Minibinder edits against a UPF0098 protein

A tyrosine on one strand of the target, the UPF0098 protein of Nonomuraea glycinis, lay in a site with a largely hydrophobic helix face, a cluster of arginines and a stretch rich in serine and threonine. The binder was a three-helix protein of 68 residues. All structures and binding outcomes here were predicted by computation, and none was measured in an assay.

Target sequence: MLAMLASTGCTAFFGRSEASEIARINVSSPDLREGKPLPRQHSCKGREGSPALRWSSQPLSKAKSIAIVVDSHTPSTSAVHWVLYNIPATTTELGPDSAESLPEGSSQAKVTSSKVGYEPPCNDKGTYRFSVYTLSARVDVQEGASLSEILKKIADKTIARGRLTVVDIE

Starting binder: MEKENKKEELIKILIKLNKIASKYPEFDDKYDFFMMYAWDVIKHDLEEKYEEMLKEAKEYLNKFKKLQ

Computed backbone of the complex, before any changes:
């Protein structure tokens, strides 16, 4: 029995993709531990804003910018908590609370809650992913661009990704 | 009317996808962006995008069924 793939849809939103096409990079943080809860101070119960993040330098000759996306998943919903883009490709770290002191030339998107910047996670139960994307170009959008437009441009330009995942909130 | 039915259908499929995809954390980076976008469409009730999102969500659901 041949399982016929109806994959010829020209209307696919993000295009067709094969798994593992994107290079992998390491992401770490002095503030976060893979598989452990998000520290309370970086959640809606605290005041310290975005955590520090570090990622491996990219040897790719095509790397032009870095984007960071923080999202959450629960069994019943998902949300985006932070989108920071157009970080210089030579940058390999962000200090704590960088949503309040952006890297030069970078911008933040309006996230699912409609906040611009880091929306602190607030659901005690959930998976929160801190993803770092290396992009082949800068994200060229006008001020006020929608979250969906920015995410599509990040997706289209991604050549590498790293991820640090935390589960629940302290 | 018809768009409200599509919204409800989309939500149901996205919930199934959230549940299944947790078993495949390294499936497809494009899938991650689709899910972020689809939930944003629902949050903001972007009615003109529901049909497109439904089609793509069903395609992802079929892909995951083949992995199981």
């Amino acid at each position: 029995m041949l399982a016929m793939l109806a994959s010829t849809g020209c209307t696919a939103f993000f295009g067709r993709s094969e798994a593992s096409e994107i290079a992998r990079i390491n992401v770490s943080s002095p503030d976060l531990r893979e598989g452990k809860p998000l520290p309370r101070q970086h959640s809606c119960k605290g005041r310290e804003g975005s955590p520090a993040l570090r990622w491996s330098s990219q040897p790719l000759s095509k790397a032009k910018s870095i984007a960071i996306v923080v999202d959450s998943h629960t069994p019943s919903t998902s949300a985006v908590h932070w989108v920071l883009y157009n970080i210089p490709a030579t940058t390999t770290e962000l200090g704590p609370d960088s949503a309040e002191s952006l890297p030069e030339g970078s911008s933040q998107a309006k996230v699912t809650s409609s906040k611009v910047g880091y929306e602190p996670p607030c659901n005690d139960k959930g998976t929160y992913r801190f993803s770092v994307y290396t992009l082949s170009a800068r994200v060229d959008v006008q001020e006020g661009a929608s979250l969906s437009e920015i995410l599509k441009k990040i997706a289209d330009k991604t050549i590498a990704r790293g991820r640090l995942t935390v589960v629940d909130i302290e | 009317m018809e768009k409200e039915n599509k919204k409800e259908e989309l939500i149901k499929i996205l919930i199934k996808l959230n549940k299944i995809a947790s078993k495949y954390p390294e499936f497809d980076d494009k899938y991650d962006f689709f899910m972020m976008y689809a939930w944003d469409v629902i949050k903001h009730d972007l009615e003109e995008k529901y049909e497109e999102m439904l089609k793509e969500a069903k395609e992802y659901l079929n892909k995951f069924k083949k992995l199981q």

The starting design, which was the first baseline, faced the target mainly with helix 2. Each mutant was made from the baseline of the time and compared with it.

The first mutant, F27A with Y37K and H44R, ranked far lower. The binder's Phe27, in a loop, had only grazed target Ala19, while on helix 2 Tyr37 had rested against target Phe14 and Ser148, and His44 had hydrogen-bonded to Ser114. The mutant could not be placed reliably on the target, and no single edit could be blamed.

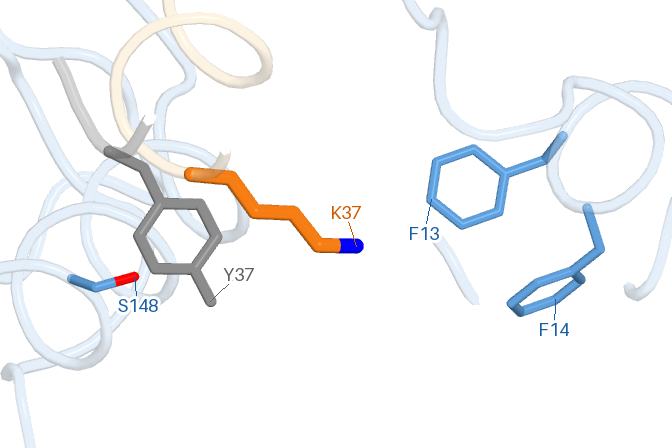
Y37K is shown by target Phe13, Phe14 and Ser148, with the old side chain gray, the new one orange and target residues blue. Here and below, any dashes link polar atoms that lie close in one sampled model; the text follows the consensus of the predictions, so the two can differ.

D32E alone was predicted to weaken binding. The binder's Asp32, on helix 2, had formed salt bridges with target Arg129, Arg161 and Arg163, and the mutant's placement was uncertain. Glutamate keeps the charge but is one methylene longer, which may have fitted the cluster less well in this background.

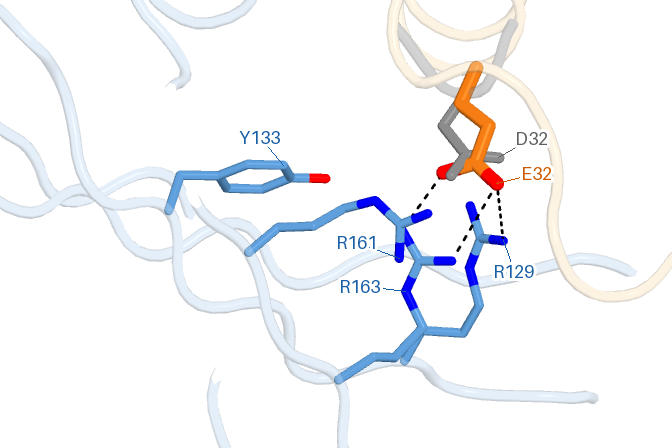
D32E is shown with target Arg129, Tyr133, Arg161 and Arg163.

H44Y scored far below the baseline. No dependable complex emerged to show what replaced the hydrogen bond to target Ser114. A tyrosine may be too bulky for the place histidine held beside this polar loop.

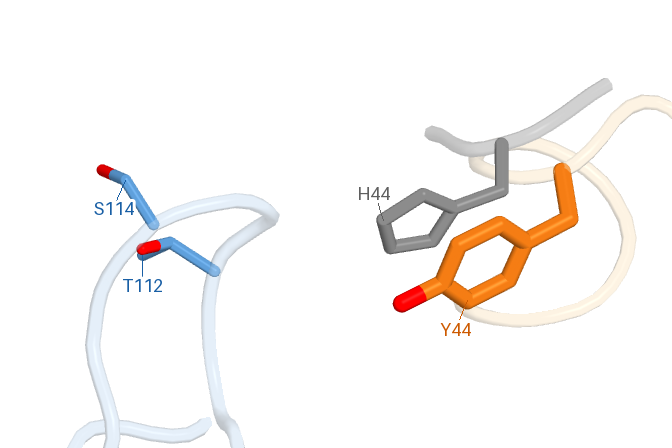
H44Y is drawn beside target Thr112 and Ser114.

Pairing D32E with K66V also ranked lower, with no clear binding mode. The binder's Lys66, on helix 3, had made no lasting target contact, and the result resembled that of D32E alone.

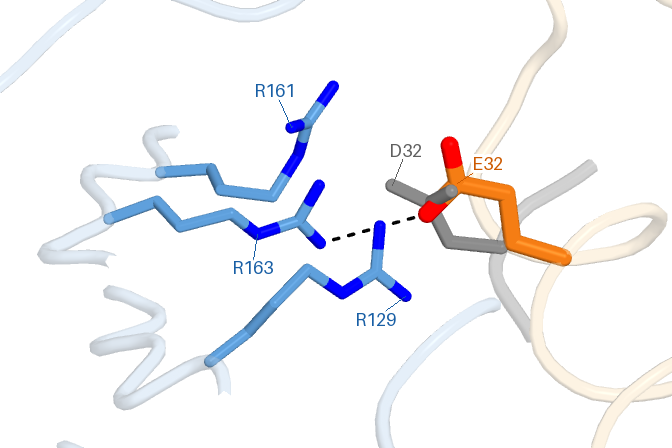
D32E appears with target Arg129, Arg161 and Arg163.

E26I, D32E and W39A together were predicted to be highly damaging, and left the docking uncertain. The binder's loop residue Glu26 had paired with target Arg24 and Arg161, and Trp39 on helix 2 had covered Ser76, Thr77 and Ser78. Removing both a charge and a broad ring plausibly added to the cost of D32E.

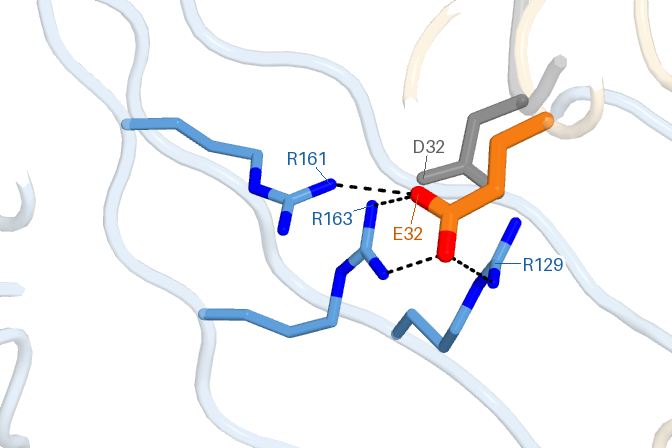
D32E is drawn among target Arg129, Arg161 and Arg163.

K66I scored below the baseline and gave no reliable complex. The lysine had no regular partner on the target, so the contacts did not explain this.

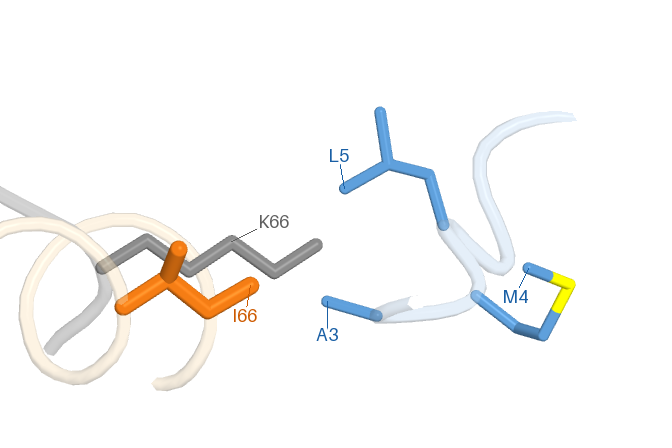
K66I, laid onto the earlier design's pose, is shown near target Ala3, Met4 and Leu5.

The combination of E26V, D29E and D32E ranked lower. The binder's Asp29, on helix 2, had touched target Ile22 and shared Arg24 and Arg161 with Glu26. Removing one acid and lengthening two may have disturbed this charge network, though the mutant's position was too uncertain to tell.

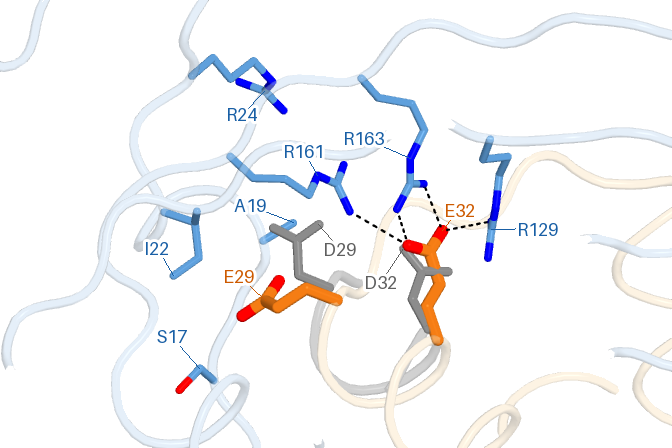
D29E and D32E are shown with target Ile22, Arg24, Arg129, Arg161 and Arg163.

F33V was predicted to weaken binding greatly. On helix 2, the binder's Phe33 had nestled among target Phe14, Tyr133, Leu151, Ile154 and Ala155. No convincing complex was found with valine, which is probably too short to fill this hydrophobic pocket.

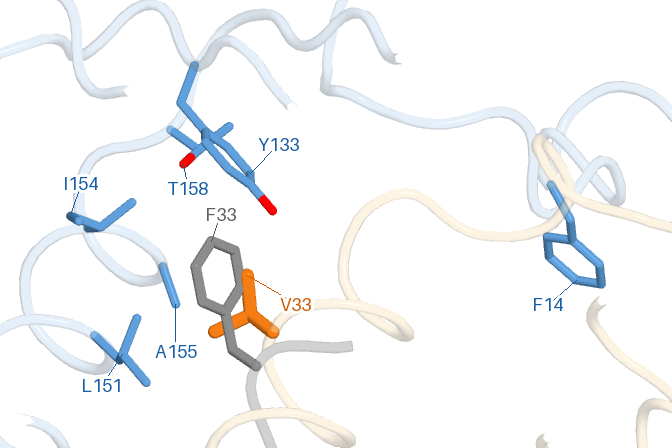
F33V is drawn among target Phe14, Tyr133, Leu151, Ile154 and Ala155.

A mutant carrying D28L, D32Q and W39L scored far below the baseline and could not be docked with confidence. The binder's loop residue Asp28 had held no consistent contact. Likelier causes were the loss of the charge facing the target's arginines and of the ring over Ser76 to Ser78.

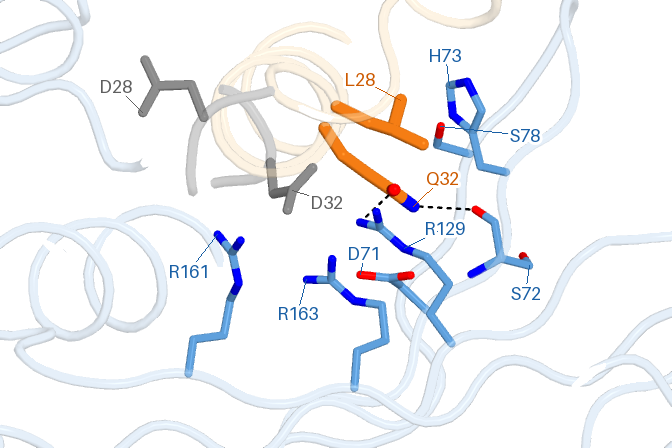
D32Q and D28L are shown with target Asp71, His73, Arg129, Arg161 and Arg163.

Y37I was predicted to strengthen binding greatly, and became the baseline. Where tyrosine had met target Phe14 and Ser148, isoleucine lay against Ser148, Leu151 and Lys152. A compact, branched hydrophobic side chain seemed to suit this helix face, where even lysine offers a nonpolar stem to pack against.

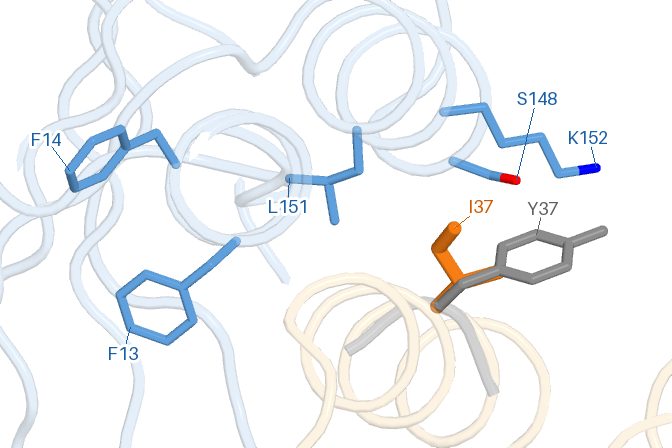
Y37I is shown with target Phe14, Ser148, Leu151 and Lys152.

N18R with L46Q ranked higher, and both edits were carried forward. On helix 1, the binder's Asn18 had hydrogen-bonded to target Ser78 and the Thr74 backbone. Arginine kept the Ser78 bond, reached the Thr77 backbone and leaned on His73. Loop position 46 had no stable contact before or after, so arginine's reach was a plausible cause, though it was not tested alone.

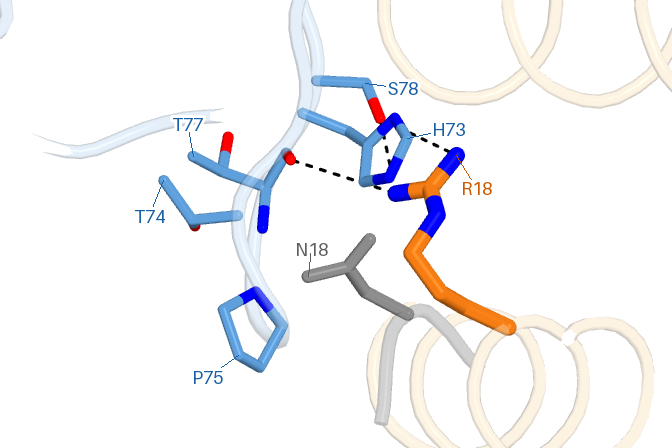
N18R is drawn with target His73, Thr74, Thr77 and Ser78.

K43L with H44F was predicted to be very damaging. In the new baseline, the binder's Lys43 and His44 both touched target Thr112, and His44 hydrogen-bonded to its backbone. Leu43 lost contact, while Phe44 lay against Thr112 and Ser113 but could not make that bond, suggesting that this loop preferred polar partners. Elsewhere, binder Glu52 gained a salt bridge to Lys152, and binder Lys30 lost one to Asp156.

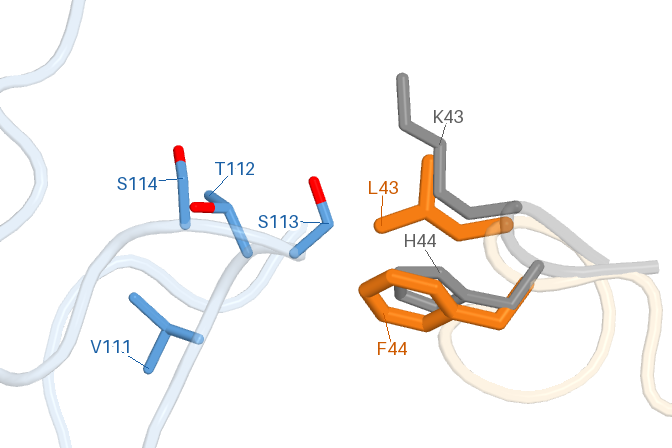
H44F and K43L are shown beside target Val111, Thr112, Ser113 and Ser114.

K30E, F33H and E56N together ranked far lower. On helix 2, the binder's Glu30 put a negative charge near target Asp156, formerly the lysine's partner. The more polar His33 kept only Leu151 of the pocket, and position 56 on helix 3 was out of contact either way. The binder shifted, separating its Glu26 from Arg24 and its Asp29 from Ile22. Repulsion and poorer packing probably both contributed.

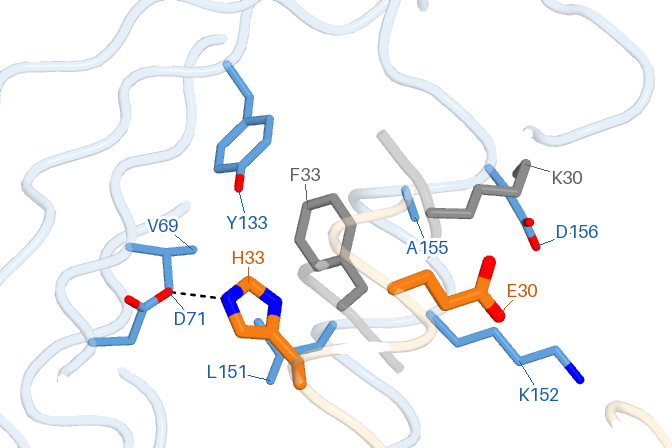
F33H and K30E are drawn with target Tyr133, Leu151, Ala155 and Asp156.

The mutant with W39Q, D40I and E52W scored far below the baseline. The binder's Gln39 reached only target Ser78, Ile40 touched Leu147 as the aspartate had, and Trp52 lost the glutamate's slight contact with Lys152. The binder moved, with His44 leaving Thr112 and Arg18 trading His73 for Thr77. The missing ring at 39 was a likely cause, but was not isolated.

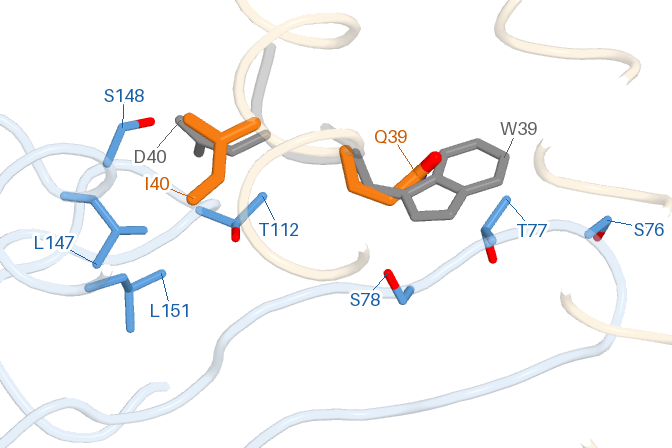
W39Q and D40I are shown with target Ser76, Thr77, Ser78 and Leu147.

I37E, H44Q and K55E were predicted to weaken binding sharply. The binder's Glu37 gained a hydrogen bond to target Ser148 and a salt bridge to Lys152, but gave up Leu151. Gln44 merely brushed Thr112, and position 55 on helix 3 stayed clear of the target. The new polar bonds apparently did not repay the lost packing and backbone bond.

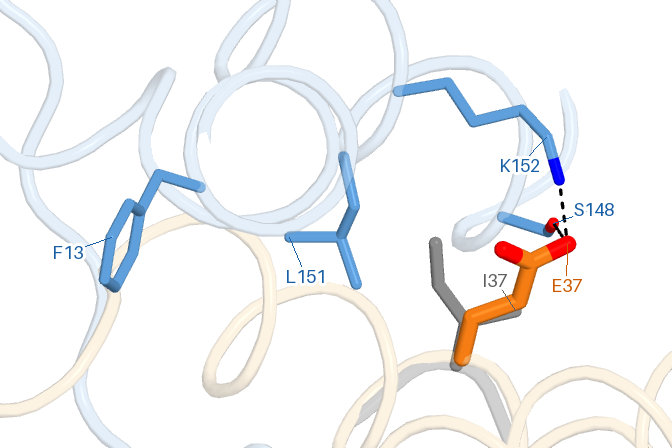
I37E is drawn with target Ser148, Leu151 and Lys152.

E48D was predicted to be tolerated, ranking about level, and was not kept. Neither acid at this helix 3 position engaged the target. The binder's Asp32 lost its salt bridge to Arg161 without evident cost.

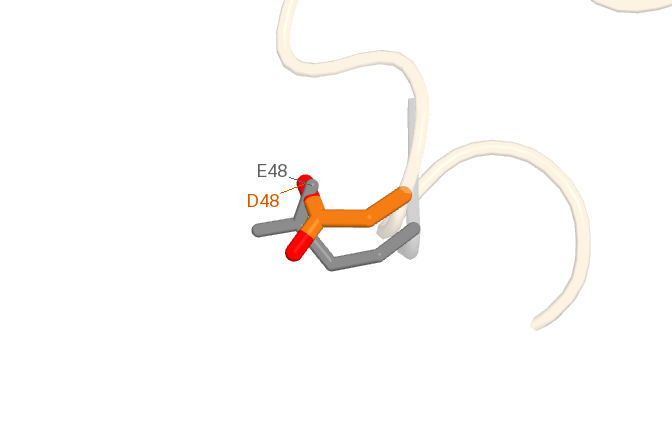
E48D is shown with no target residue close enough to draw.

Y31F, D32E and D40S, all on helix 2, scored above the baseline and were kept. The binder's position 31 remained out of contact, Ser40 still touched target Leu147, and Glu32 paired with Arg129 alone. The binder shifted so that Lys43 hydrogen-bonded to Thr77 and His44 to the Val111 backbone. Against that, Arg18 lost Ser78 and neared the like-charged Arg129, Lys30 lost Asp156, and Phe33 lost Leu151. D32E had ranked lower alone, so its effect seemed to depend on its surroundings, and no edit could be credited separately.

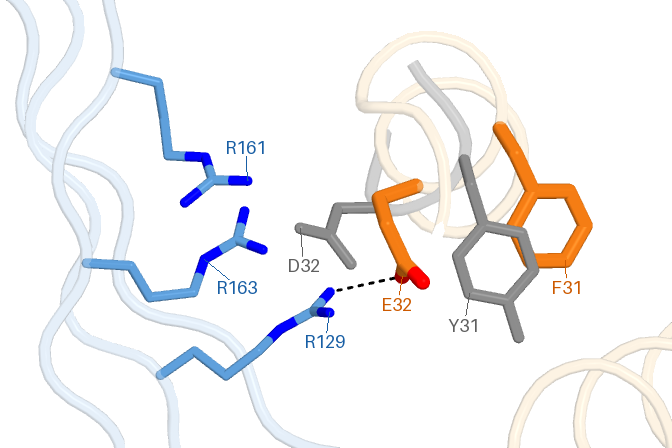
D32E and Y31F are shown with target Arg129, Arg161 and Arg163.

This mutant was the best overall, ranking far higher than the start with a confidently predicted interface. It carried N18R, Y31F, D32E, Y37I, D40S and L46Q, and its Gln46 now hydrogen-bonded to target Ser146 and Ser148.

Final binder: MEKENKKEELIKILIKLRKIASKYPEFDDKFEFFMMIAWSVIKHDQEEKYEEMLKEAKEYLNKFKKLQ

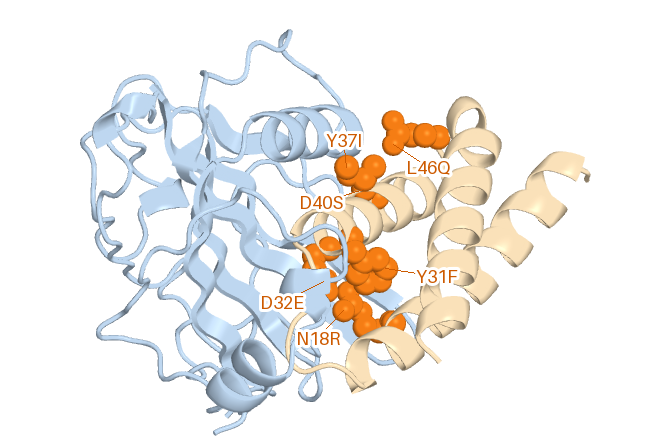
The final complex is shown with the target pale blue, the binder pale orange and the side chains that differ from the start as orange spheres.

The predictions favored a binder with a hydrophobic center on helix 2. Single edits supported phenylalanine at 33, against target Tyr133, Ile154 and Ala155, and isoleucine at 37, against Leu151 and Lys152. They also supported histidine over tyrosine at 44, which ended up bonded to the backbone of target Val111 and Thr112. Evidence from combined edits favored tryptophan at 39 over Ser76 to Ser78, lysine at 43, arginine at 18 and acids at 26, 29 and 32 facing the target's arginines, with the best length at 32 depending on context. The predictions argued against a small or polar residue at 33, a charge at 37, a smaller side chain at 39, a larger ring at 44 and an acid at 30 beside target Asp156.